An arginine on one of the target's helices marks this binding site, meeting two acidic binder side chains beside a strip of leucines, valines and an alanine. The target is a signal recognition particle SRP54 helical bundle domain-containing protein from Sandaracinus sp., and the sequence used may be a single domain of it.

Target sequence: MKGRLVKVFGAERGGKVFEEVLGKLGLAELADPDDEMRFADELIGGGGLMEAIGRSLRVRALLRGAKG

Starting minibinder, 77 residues: MSLKKLKKERLKRLKKLKKIAKNDRRESFKKVKKYFKSSSKDSDPDEEILKNLKPDLKSDFRDFEKALLEEMKKAKQ

Predicted structure:
Amino acid sequence: MKGRLVKVFGAERGGKVFEEVLGKLGLAELADPDDEMRFADELIGGGGLMEAIGRSLRVRALLRGAKG
Amino acid sequence: MSLKKLKKERLKRLKKLKKIAKNDRRESFKKVKKYFKSSSKDSDPDEEILKNLKPDLKSDFRDFEKALLEEMKKAKQ
Repeated sequence: MKGRLVKVFGAERGGKVFEEVLGKLGLAELADPDDEMRFADELIGGGGLMEAIGRSLRVRALLRGAKG
Repeated sequence: MSLKKLKKERLKRLKKLKKIAKNDRRESFKKVKKYFKSSSKDSDPDEEILKNLKPDLKSDFRDFEKALLEEMKKAKQ
């Protein structure tokens, strides 16, 4: 998850987005598919390229057992 | 709940997930196309973004569809 944000937005911006969303959700990490789903939903809400990334991550979370 | 009912609900959920994924794939690539259309062509960051993001998106959706079809096959057994 973090790696994709870093790859797309660079280490500084990608890392900041990752930590900011984790902090907003009150999470230390993304181990649970439902938490991954919440993370992906936050990215979707950001629009633009964040939405594009978030929609692919939402699909991954759903496959791993997250509720829709 | 019986085993037959559980299989039926799993297939229903898998079909729902397929529909969600189809929509997400369409919207995801729509956003990438929109971003590229609105940005300056003289920007190296835009080319790097497309180079890295587009294959990752394709892989995620392809992996999902492949795994989903396999799970649907299992659920029908």

That arginine is target R55, which lies against D24 and E27 in the binder's first helix. The binder's second helix reaches target residues including R4, V8 and S56. All structures and binding outcomes here are computed, and none has been checked by experiment. Each mutant carries swaps in the binder and is compared with the current lead, the best design up to that point.

## Mutant 1: S28->N + D56->F

In the first helix, S28 rests on target A52 and hydrogen-bonds to its backbone. In the second, D56 forms salt bridges with target R4 and K7. The pair of swaps is predicted to diminish binding sharply. No reliable bound arrangement emerges, so crowding at position 28 and the bulk of phenylalanine at 56 both remain possible causes.

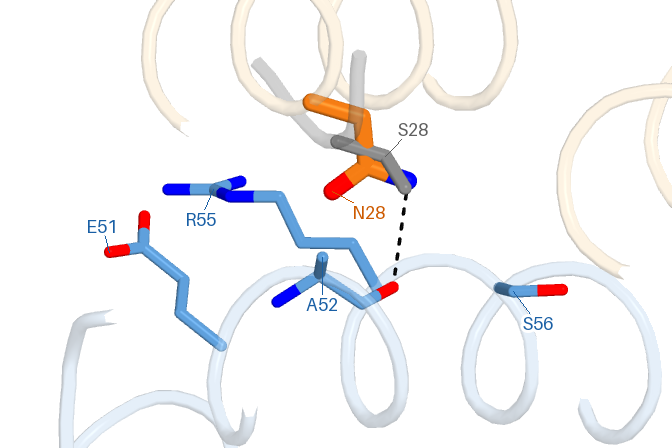
The S28->N swap near target E51, A52, R55 and S56, with the old side chain gray, the new one orange and target residues blue. Dashes in these pictures mark polar contacts in a single prediction; only those that persist from model to model count as bonds in the text.

## Mutant 2: L53->W

Binder L53, in the second helix, lies against target V8 and I53. With tryptophan there, computed binding goes down. The ring keeps both contacts and reaches target A52, while binder L57 loses its own contact with A52. The larger side chain probably displaces a neighbor instead of filling empty space.

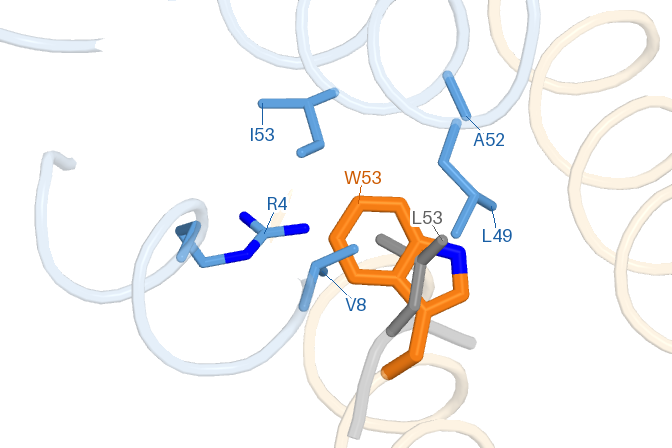
The L53->W swap among target R4, V8, L49, A52 and I53.

## Mutant 3: L17->S + E27->R

Both positions are in the first helix, where L17 touches target L62 and E27 lies against target R55, close to the like charge of target E51. This mutant is a far poorer predicted binder, and it cannot be placed on the target with confidence. Serine may give up useful nonpolar contact, and arginine may crowd or repel R55, but the two effects are not separated.

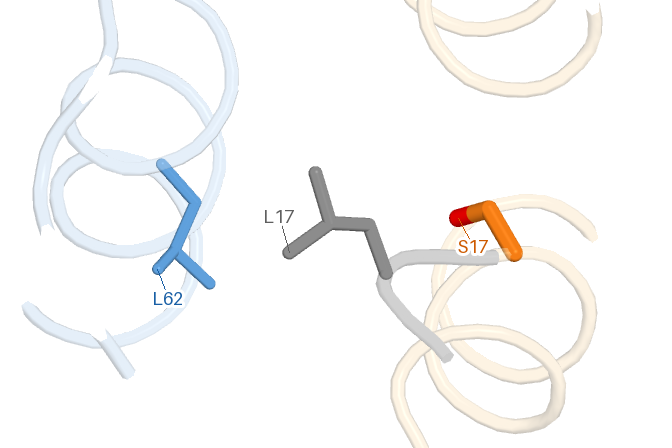
The L17->S swap beside target L62, with the mutant laid onto the earlier design's pose.

## Mutant 4: A21->Y + Y35->I

Along the first helix, A21 contacts target V59 and Y35 contacts target L49. Together the swaps are expected to reduce affinity. Y21 only grazes V59, I35 meets target G48 and L49, and binder I20 gains target L62. These contacts do not clearly explain the decline or assign it to either swap.

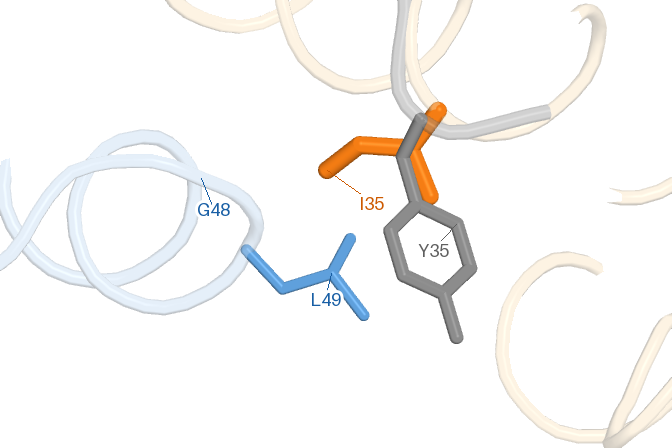
The Y35->I swap next to target G48 and L49.

## Mutant 5: L68->A

L68 sits late in the second helix and has no consistent contact with the target. Shortening it leaves computed binding about the same. Alanine makes no lasting contact either, which suggests that this position contributes little in the starting design.

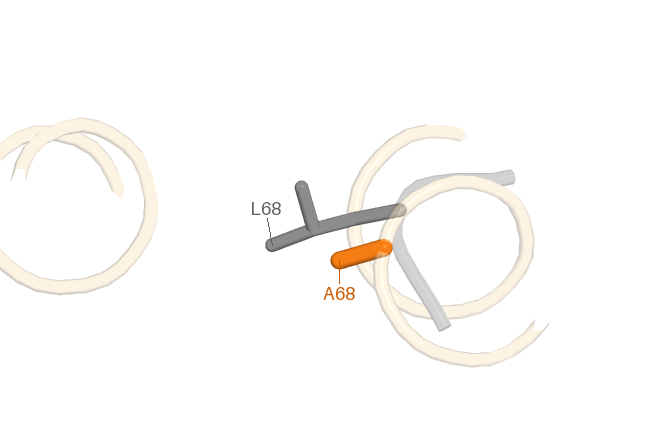
The L68->A swap, with no target residue close enough to be drawn.

## Mutant 6: V32->L + F64->I

V32 in the first helix brushes target L49 and A52, while F64 in the second covers target V59 and L63. Predicted affinity is essentially unchanged. L32 stays marginal, and I64 touches target V59 and R60. Binder R13, L17 and I20 gain contacts around target L62 and L63, while binder D60 and F61 lose some packing, so gains and losses may cancel.

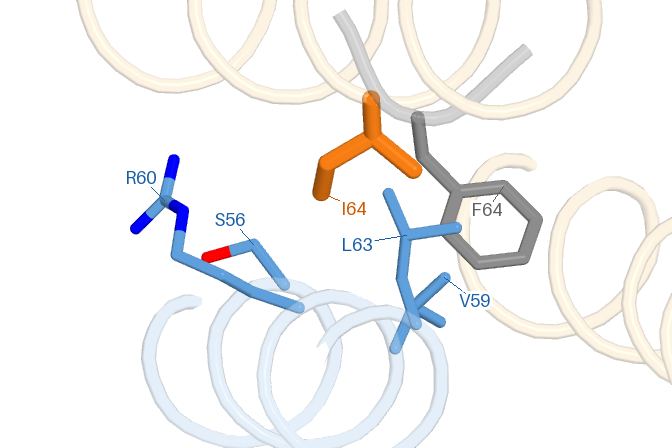
The F64->I swap near target S56, V59, R60 and L63.

## Mutant 7: E27->Y

This time E27, which leans on target R55 near target E51, changes alone. Tyrosine is predicted to destabilize the complex severely, and no dependable binding pose is found. Removing the like charge is evidently not enough to help, and a plausible inference is that a bulky ring does not fit here.

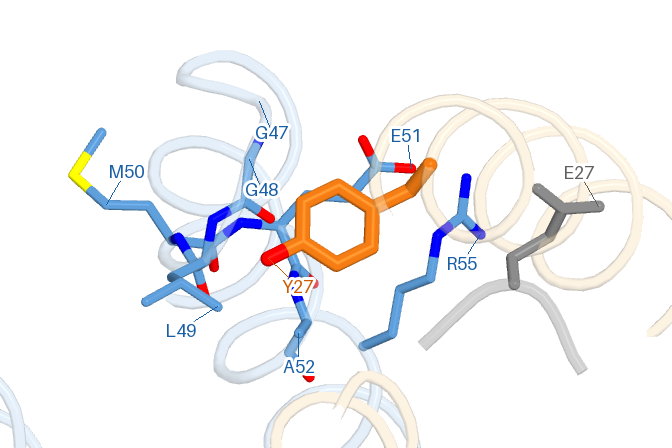
The E27->Y swap, laid onto the earlier design's pose, near target residues including L49, E51, A52 and R55.

## Mutant 8: E27->N + V32->L

E27 again starts against target R55, and V32 at the fringe of target L49 and A52. The mutant is neither a better nor a poorer predicted binder. N27 keeps the R55 contact without the like charge near target E51, L32 remains peripheral, and binder F64 gains target L62. Since asparagine is tolerated and tyrosine is not, size seems to matter more than negative charge at position 27.

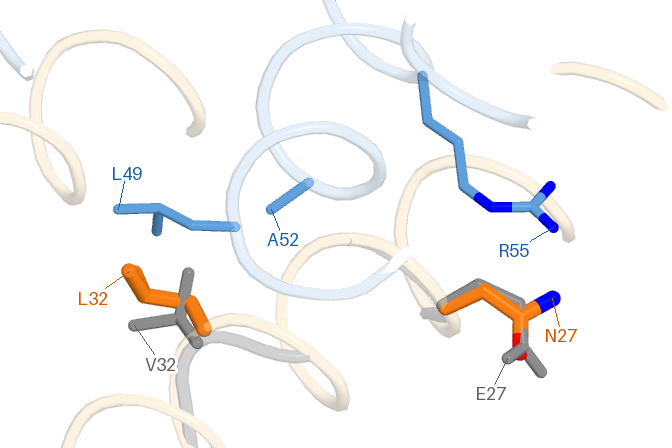
The E27->N + V32->L swaps with target L49, A52 and R55.

## Mutant 9: D60->T

D60, in the second helix, forms a salt bridge with target R4 and a hydrogen bond with target S56. Computed binding holds level with threonine. T60 touches both residues but makes neither polar bond. New nonpolar contacts, including binder L17 with target L63 and binder I49 with target F9, may compensate.

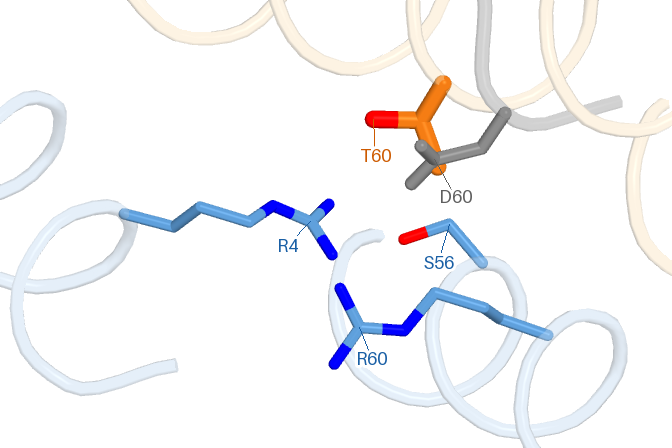
The D60->T swap beside target R4, S56 and R60.

## Mutant 10: K31->A + Y35->G

In the first helix, K31 forms a salt bridge with target E51, and Y35 rests on target L49. Trimming both is predicted to diminish binding, so the starting design remains the current lead. A31 touches target E51 and A52 without a charge pair, and G35 hardly reaches L49. The lost salt bridge, the lost packing and glycine's low helix propensity could each contribute.

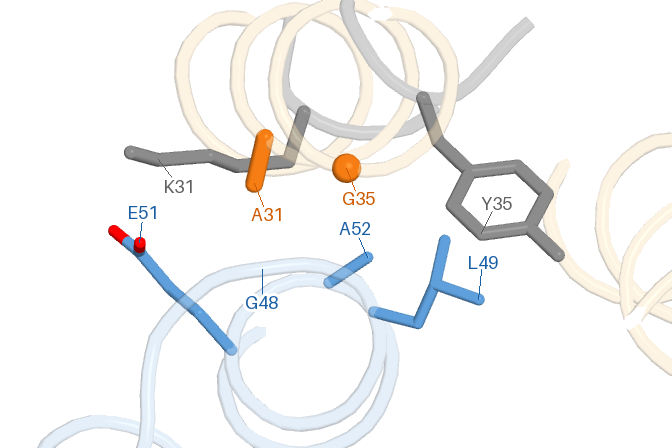
The K31->A + Y35->G swaps facing target G48, L49, E51 and A52.

## Mutant 11: D56->V + F64->I

In the second helix, D56 pairs with target R4 and K7, and F64 lies over target V59 and L63. The combination is expected to enhance affinity and becomes the current lead. V56 lies against target R4, K7 and V8, while I64 keeps V59. Binder R13 gains a hydrogen bond to the backbone of target L62, and binder L17 and I49 reach target L63 and F9, respectively.

Valine may suit the nonpolar surface formed by V8 and the long stems of the two basic residues. F64->I was also part of neutral mutant 6, which hints at a role for V56, but neither swap is tested alone.

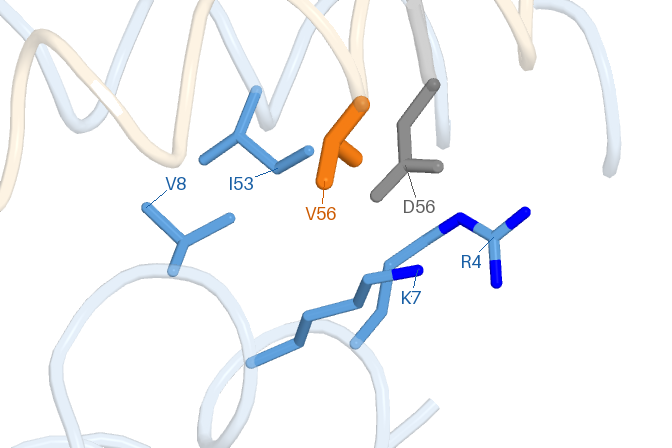
The D56->V swap among target R4, K7, V8 and I53.

## Mutant 12: N52->F + F61->M

In the current lead's second helix, N52 touches target V8 and F61 touches target S56. Computed binding goes down steeply, leaving no trustworthy model of the complex. Phenylalanine may be too large beside V8, or methionine may not replace the support given by the F61 ring, but no contacts are available to decide.

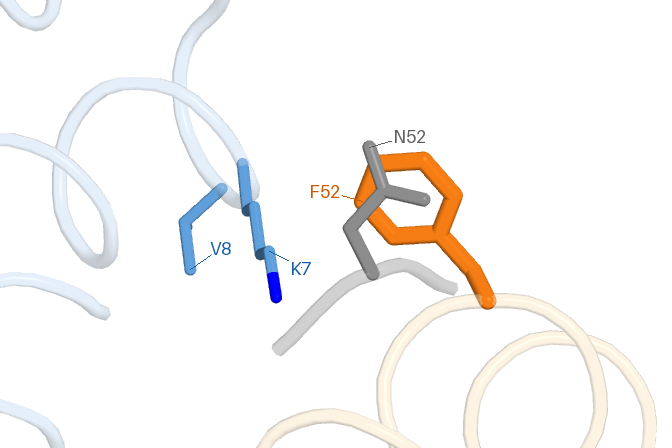
The N52->F swap near target K7 and V8.

## Mutant 13: A21->Y + I49->T

A21 in the first helix meets target V59, and binder I49 in the second meets target F9 and L49. These swaps are predicted to stabilize the complex, and both are carried forward. Y21 rests on V59, T49 keeps both earlier partners and adds target V8, and binder I20 gains target L62.

Tyrosine only grazed V59 in mutant 4, which had a different partner swap and background. Its value may depend on that context, or the gain may come from T49.

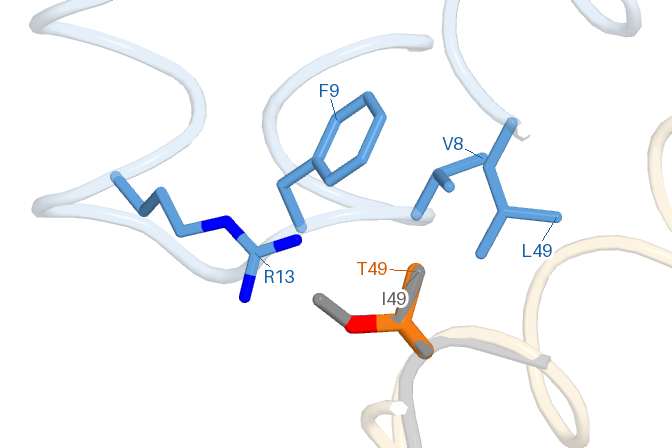
The I49->T swap with target V8, F9, R13 and L49.

## Mutant 14: V56->P

V56 now sits against target K7 and V8. Proline yields a poorer predicted binder. A backbone hydrogen bond to target R4 replaces that packing, binder T49 loses target V8 and F9, and D46 in the binder's loop loses a salt bridge with target R13. Proline lacks the amide hydrogen used in helical bonding, so it probably distorts this stretch of the second helix.

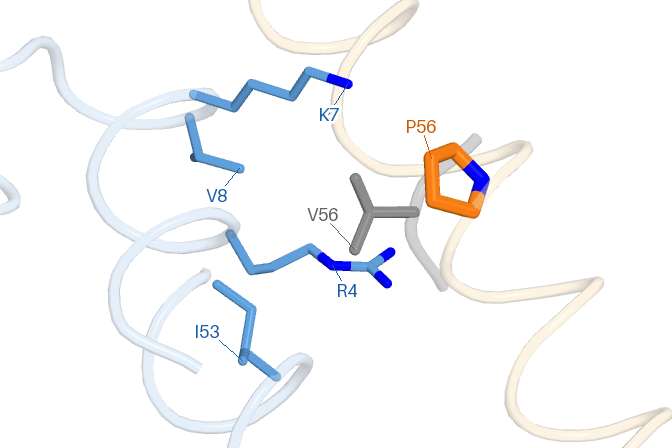
The V56->P swap near target R4, K7, V8 and I53.

## Mutant 15: L17->I

L17, in the first helix, contacts target L62 and L63. Its isomer isoleucine is predicted to boost binding, and this mutant becomes the current lead. I17 has the same partners, while binder I64 gains target S56 and L63. Branching closer to the backbone may let both helices seat more closely at this end of the site.

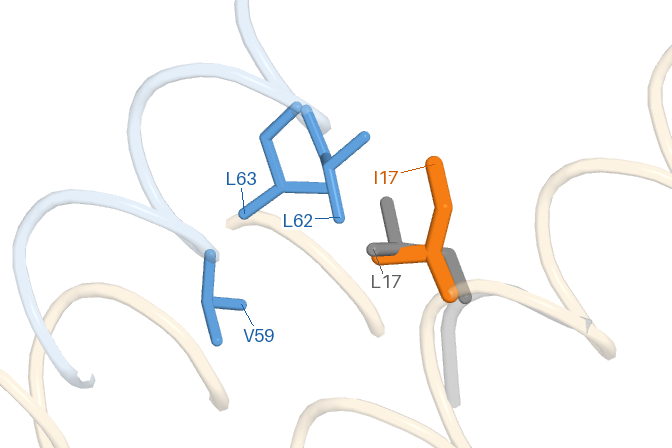
The L17->I swap beside target V59, L62 and L63.

## Mutant 16: L53->I + I64->N

In the second helix, L53 now touches target V8 and L49, and I64 touches target S56, V59 and L63. Expected affinity stays about the same, and the swaps are not kept. Binder I53 meets target V8 and I53. N64 hydrogen-bonds to the backbone of target S56 and lies against target V59, R60 and L63. New hydrogen bonds, including those from binder T49 and N52 to the target backbone, may offset packing lost elsewhere.

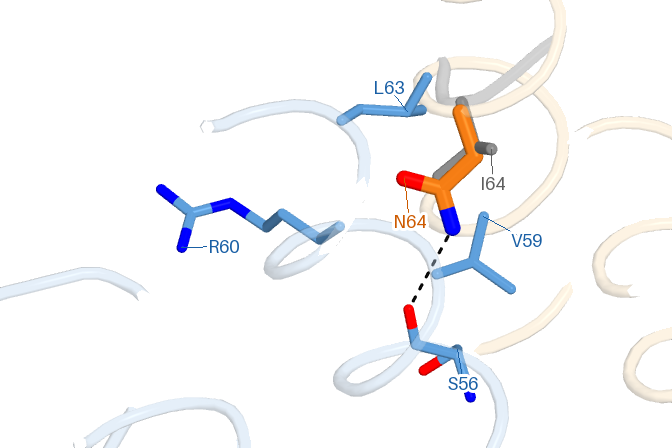
The I64->N swap among target S56, V59, R60 and L63.

## Mutant 17: I64->Q

I64, in contact with target S56, V59 and L63, now changes alone. Glutamine makes no clear difference to the predicted stability of the complex and is not carried forward. Q64 retains V59 and L63 and hydrogen-bonds to both the backbone and side chain of S56. This position appears to accept polar bonding in exchange for some nonpolar surface.

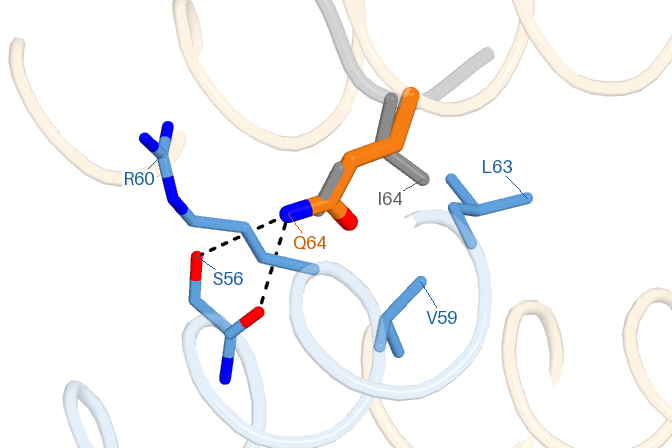
The I64->Q swap with target S56, V59, R60 and L63.

## The final design and what the target favors

The best design is mutant 15, which carries L17->I + A21->Y + I49->T + D56->V + F64->I. It is a far better predicted binder than the start, and its interface is modelled with confidence.

Final sequence: MSLKKLKKERLKRLKKIKKIYKNDRRESFKKVKKYFKSSSKDSDPDEETLKNLKPVLKSDFRDIEKALLEEMKKAKQ

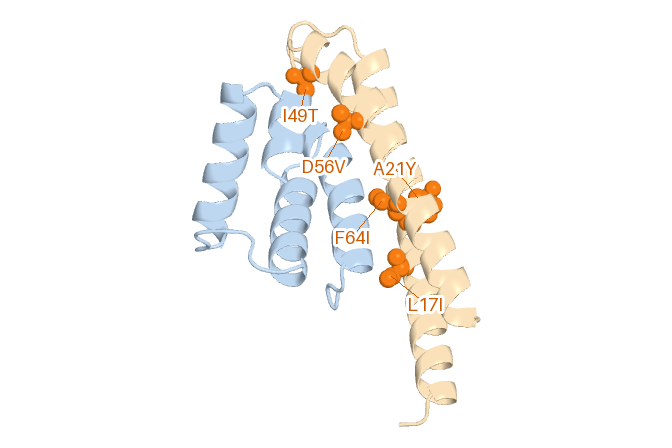
The whole final complex, with the target pale blue, the binder pale orange and side chains that differ from the start as orange spheres.

The predictions favor compact, branched side chains over two largely nonpolar patches. At one, binder T49, L53 and V56 gather around target V8, with T49 also reaching target F9 and joining binder Y35 on target L49. At the other, binder I17, I20 and I64, together with the larger Y21, cover target V59, L62 and L63. Of the retained swaps, only L17->I shows its predicted benefit in isolation.

The favored design also keeps its polar anchors. Binder D24 pairs with target R55 and R58, binder K31 with target E51, and binder D46 with target R13, while the small binder S28 bonds to the backbone of target A52. None of these is tested alone. Other positions are more permissive, with the binder accepting asparagine at 27, threonine at 60, and either nonpolar or amide side chains at 64.

The predictions argue against tyrosine at binder position 27, tryptophan at 53 and proline at 56. With less certainty, because the swaps came in pairs, they also disfavor phenylalanine at 52 or 56, a larger residue at 28, serine at 17 with arginine at 27, and stripping the side chains from 31 and 35.